The target was the flagellar biosynthesis regulatory protein FlaF.

Target sequence: MYQFSYADIQTDSVADAKDRERQLLTRSIDMLAAAAAVGHGSMEAAEALHFTNRVWTTFVEDLGSSDNALPKELRANLISIGLWLLREAEDIRQGRTNNFEGLIEVSQIIRDGIQ

Starting binder, the initial template: MVEEIFEEYKEFFSTLDVDGKSVPELLSKYEEFQSETREKIKSLTPEERTELAKLRVNLVFELANS

Predicted structure:
Amino acid sequence: MYQFSYADIQTDSVADAKDRERQLLTRSIDMLAAAAAVGHGSMEAAEALHFTNRVWTTFVEDLGSSDNALPKELRANLISIGLWLLREAEDIRQGRTNNFEGLIEVSQIIRDGIQ
Amino acid sequence: MVEEIFEEYKEFFSTLDVDGKSVPELLSKYEEFQSETREKIKSLTPEERTELAKLRVNLVFELANS
């Protein structure tokens, strides 16, 4: 696996890292909202779900790293949420559900909890 | 029903070892857990599934604030 650096988030401070996470979640939320307005199976839905997948895969990898400074119990529960988001997004991609609102609402709650 | 499933999730993730695990590995363990609860989860409406996720998020913030 290769480590990726997003071009729009090239900073090193803890406060800047939290800003990057909020920005990524905001973009995911905006893309999901646009996709919900067009409908599942659209190009917009595919792009939104793919971006959301990349964001949460990165977050789960970081939370699973033994170098992560957060308490183990908090990390495990955040990973639990990320795995739910990844699975729900896949279920939308496969046509098993249309729960864009669920993805958006949970993503909003997590983003707003990042201080 | 949502509360029952929530307690099952809480128990599973409280014992899950996440350190040094890859995302595919964690997803595999998550899906194994879900095979046990799949019928209960299938009976939930999309609104109920979202409520379940929100309960799990609330637990995260309770842990972060304690």

All structures and effects on binding described here came from computation rather than experiment.

The first binder mutant, K54M/L59V/L63K, was predicted to reduce affinity. Met54 still lay against target Glu105 and Ile109 but could not keep the lysine's salt bridge to Glu105, while Val59 lost a glancing contact with target Asn77. Lys63 gained a salt bridge to target Glu73, apparently too little to compensate.

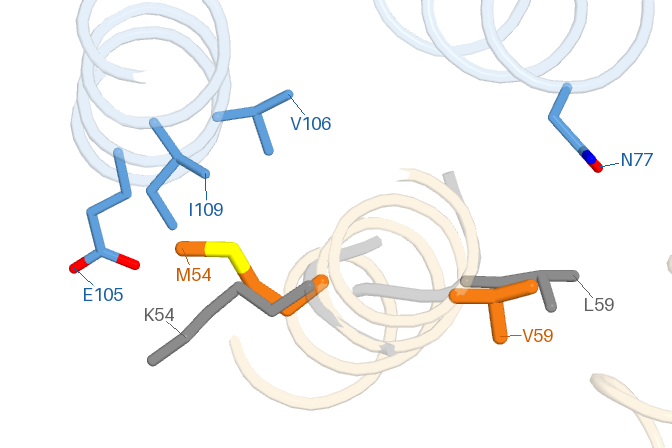
K54M and L59V near target Asn77, Glu105 and Ile109, with old side chains gray, new ones orange and target residues blue. Only one of the repeated predictions is pictured each time, with dashes for its possible hydrogen bonds; the description keeps to bonds found in a majority of the models.

With V23S, the modelled grip on the target loosened. In binder helix 2, Val23 had rested against target Val60 and Glu61, whereas serine hydrogen-bonded to the backbone of target Gly64. This polar contact was probably a poor exchange for nonpolar packing.

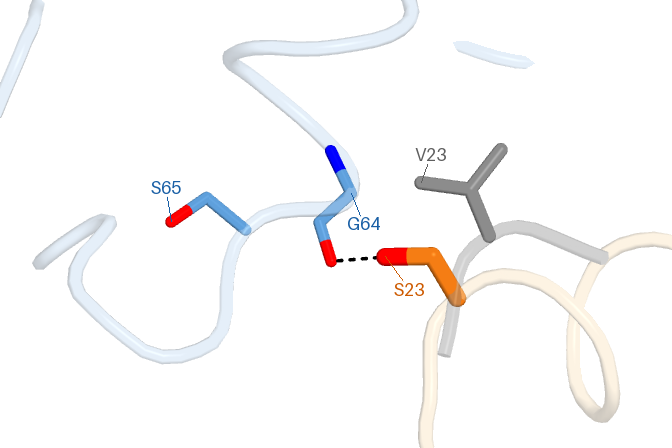
V23S near target Gly64 and Ser65, with the old binder laid onto the new pose.

For V18I, predicted affinity was essentially flat, and the template was retained. The larger loop residue reached target Lys72 and Arg75 as well as Ala76 and Ile79, without evident benefit.

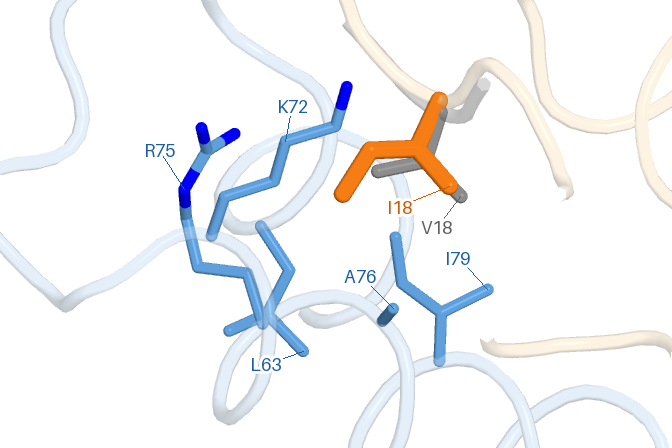
V18I near target Lys72, Arg75, Ala76 and Ile79.

Y30D/T50D/V57M underperformed the template in computed binding. Asp30 formed a salt bridge to target Arg87, and Met57 added target Val106 to its hydrophobic neighbors. However, Asp50 in helix 3 lost the threonine's hold on target Asn99 and Gly102, and that helix shed packing against target Trp84, Ile109 and Ile110, which may have outweighed the gains.

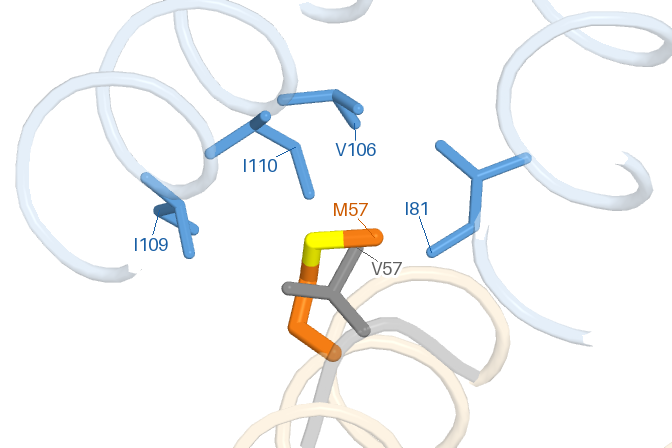
V57M near target Ile81, Val106, Ile109 and Ile110.

Compared with the template, V23H/V57F showed a large loss of predicted affinity. The mutant could not be placed reliably on the target. Both valines had been packed at the interface, binder Val57 among target Ile81, Ile109 and Ile110, so either ring may have been too bulky.

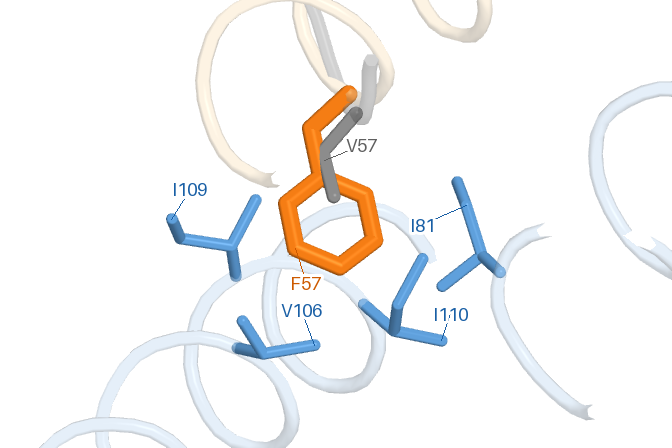
V57F near target Ile81, Val106, Ile109 and Ile110.

Q34F/L63G was computed to be an affinity-reducing pair, and its binding geometry was uncertain. Binder Gln34 had made no stable contact, whereas Leu63 had leaned on target Glu73. Glycine removed that side chain and might have destabilized helix 3, although its effect was not isolated.

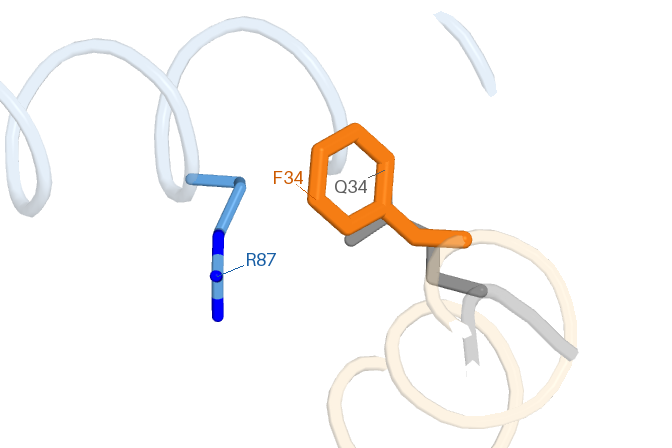
Q34F near target Arg87.

The predicted grip also slackened with D19Y. Asp19, in the binder loop, had formed a salt bridge with target Arg75, which neutral tyrosine could not replace. This was a plausible cause, but no dependable model of the complex emerged to confirm it.

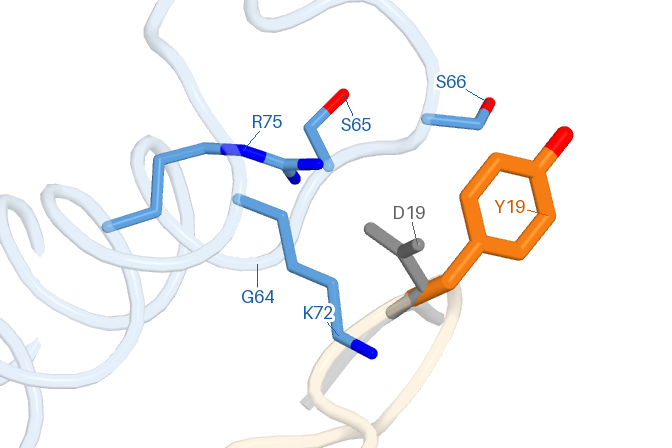
D19Y near target Ser66, Lys72 and Arg75.

For V23K/E31Q, computed affinity went down. The new contacts could not be established, but Lys23 put a long, charged side chain where valine had met target Val60, and Gln31 removed the charge that had paired with target Arg87. Either could have been costly.

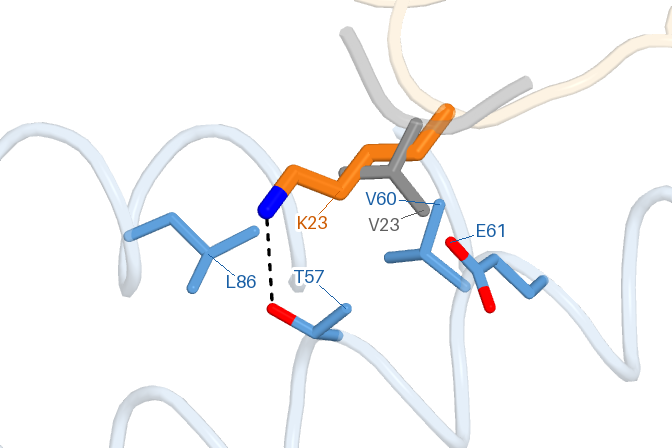
V23K near target Thr57, Val60, Glu61 and Leu86.

L26V/R49F/T50H fell far short of the template in predicted binding and yielded no trustworthy pose. Binder Leu26 had touched target Leu83, Arg49 had grazed target Trp84, Glu88 and Thr97, and Thr50 had hydrogen-bonded to target Asn99. Shortening the leucine or crowding a largely polar patch with rings might have been responsible.

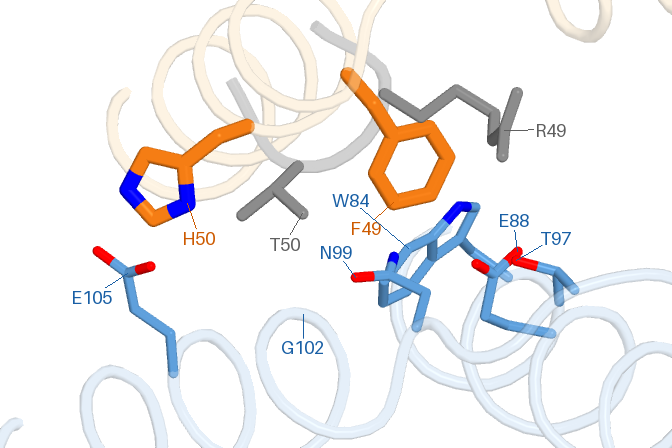
T50H and R49F near target Trp84, Glu88, Thr97 and Asn99, with the mutant laid onto the template's pose.

Relative to the template, P46D showed a gain in predicted affinity and was carried forward. Near the start of helix 3, Asp46 preserved the contact with target Asn99 and added a hydrogen bond to target Thr97, which binder Arg49 now also bonded. These bonds seemingly outweighed the nearby like charge of target Glu88.

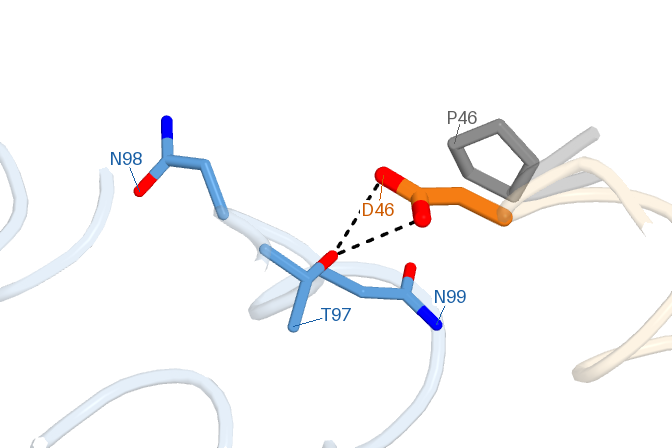
P46D near target Thr97, Asn98 and Asn99.

L27Y/R56H was modelled as affinity-enhancing and entered the template. Leu27 had reached only target Leu83, whereas the broader tyrosine also covered Leu86 and Arg87. His56 exchanged the arginine's hydrogen bond to target Ser80 for one to Asn77, and nestled against target Asn77, Ser80 and Ile81. Wider packing at either position could have helped.

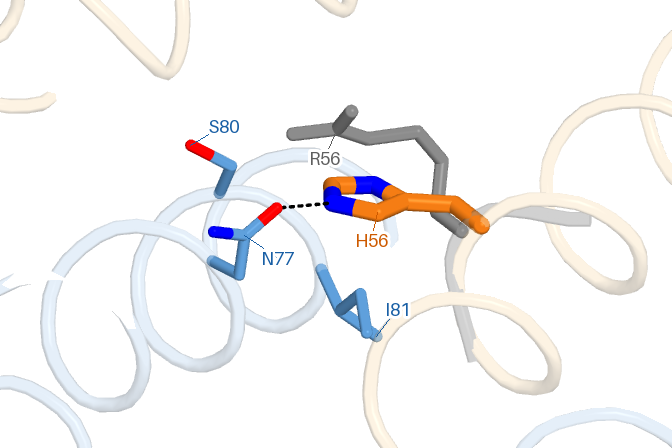
R56H near target Asn77, Ser80 and Ile81.

With V23A/N58Y/V60A, the computed grip tightened, and all three changes were kept. Ala23 stayed against target Val60 and Glu61 and gained a backbone hydrogen bond with Glu61, while binder Lys21 bonded backbone to backbone with target Gly64, suggesting a closer approach. Tyr58 made a new contact with target Ile109, and Ala60 retained target Leu78 but lost Asn77 and Ile81. The individual contributions were unresolved.

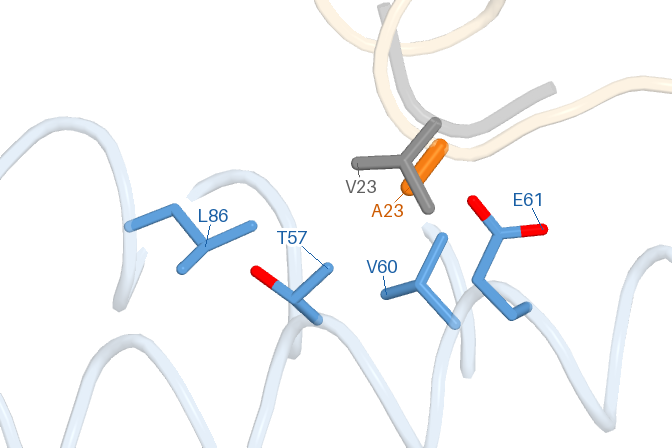
V23A near target Thr57, Val60, Glu61 and Leu86.

For A23D/R49Y, predicted affinity dropped sharply. Asp23 disengaged, perhaps repelled by target Glu61, and binder Gly20 and Lys21 lost their backbone bonds to target Gly64. Tyr49 packed against and hydrogen-bonded to target Trp84, but gave up the arginine's salt bridge to target Glu88 and hydrogen bond to Thr97.

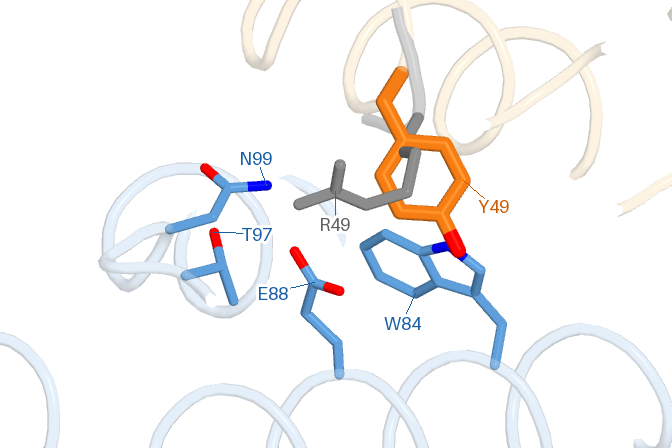
R49Y near target Trp84, Glu88, Thr97 and Asn99.

The double reversion A23V/Y27L trailed the template in modelled binding. Val23 regained target Thr57, but its backbone bond with target Glu61 disappeared, as did that between binder Lys21 and target Gly64. Leu27 no longer reached target Leu86 or Arg87. This supported binder Ala23 and Tyr27 as a pair, without separating them.

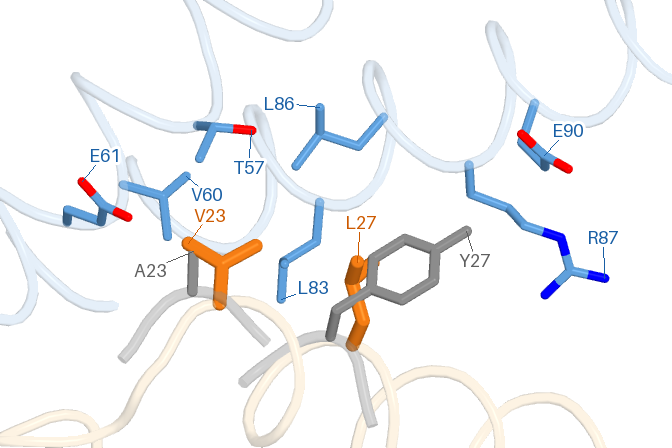
A23V and Y27L near target Val60, Glu61, Leu83, Leu86 and Arg87.

Against the template, the binder carrying L63R showed a loss of computed affinity. Arg63 formed a salt bridge with target Glu73 but abandoned the leucine's contacts with target Leu74 and Asn77. An ion pair here appeared to be worth less than the leucine's packing, consistent with the earlier mutant containing L63K.

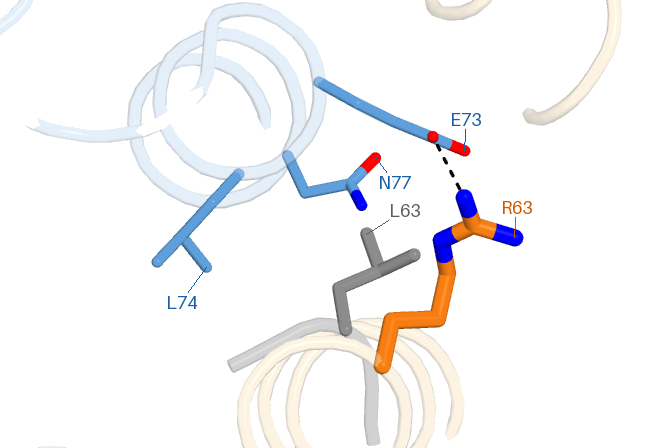
L63R near target Glu73, Leu74 and Asn77.

A53G was predicted to be an affinity-enhancing change and was adopted. Ala53 in helix 3 had sat against target Trp84 and Val106, which glycine only brushed. Binder Asp46 gained a backbone hydrogen bond with target Asn99 and no longer lay near target Glu88. Binder Arg49 acquired a salt bridge to target Asp91, though its hydrogen bond to Thr97 gave way to packing. Removing the methyl group may have let this end of the helix settle more favorably.

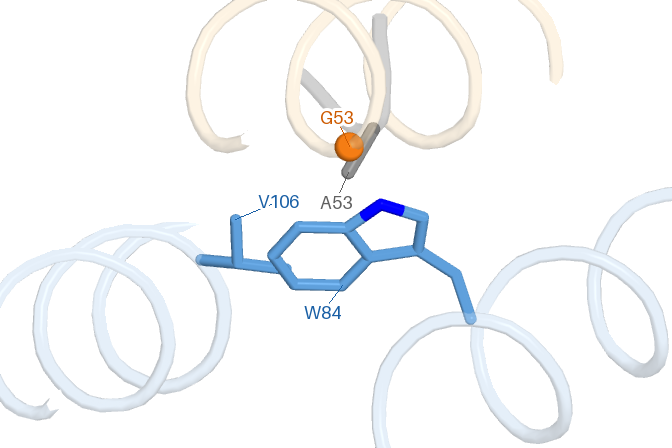
A53G near target Trp84 and Val106.

With L63H/A64I, the expected grip weakened. His63 kept target Glu73 but traded Asn77 for Leu74, while the bulkier Ile64 simply met target Leu74, as alanine had. Binder Leu59 also lost target Asn77, suggesting that the end of helix 3 fitted less well.

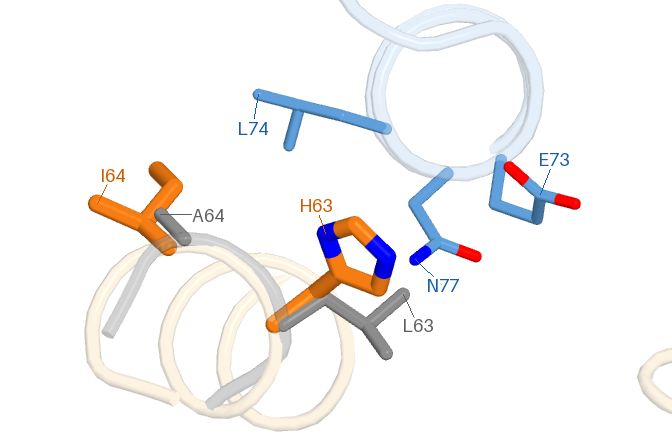
L63H and A64I near target Glu73, Leu74 and Asn77.

The best design overall carried V23A, L27Y, P46D, A53G, R56H, N58Y and V60A. Its interface was modelled with confidence, and its predicted binding was far better than that of the starting binder.

Final sequence: MVEEIFEEYKEFFSTLDVDGKSAPELYSKYEEFQSETREKIKSLTDEERTELGKLHVYLAFELANS

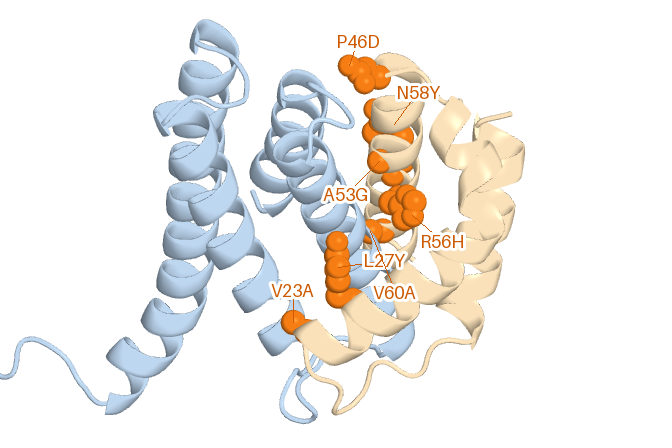
The final complex, with the target pale blue, the binder pale orange and side chains that differ from the start as orange spheres.

In the binder loop and helix 2, the predictions favored an acidic residue at 19 facing target Arg75, and a small nonpolar residue at 23, compatible with backbone bonds from binder Gly20 and Lys21 to target Gly64. Tyrosines at binder positions 27 and 30 covered target Leu83 and Arg87, with binder Glu31 supplying the opposite charge.

Along helix 3, they favored Asp46, Arg49 and Thr50 as polar partners for target Glu88, Asp91, Thr97 and Asn99, followed by glycine at binder position 53. Binder Lys54 paired with target Glu105, while binder His56, Val57, Tyr58 and Phe61 covered the hydrophobic patch of target Ile81, Ile109 and Ile110. Leucine remained preferred at binder position 63.

The clearest changes to avoid were D19Y, V23S and L63R, each disfavored alone. Charge or bulk at binder position 23, aromatic rings at 49, replacement of Thr50 and larger residues at 57 also fared poorly in the predictions, but were tested only alongside other changes.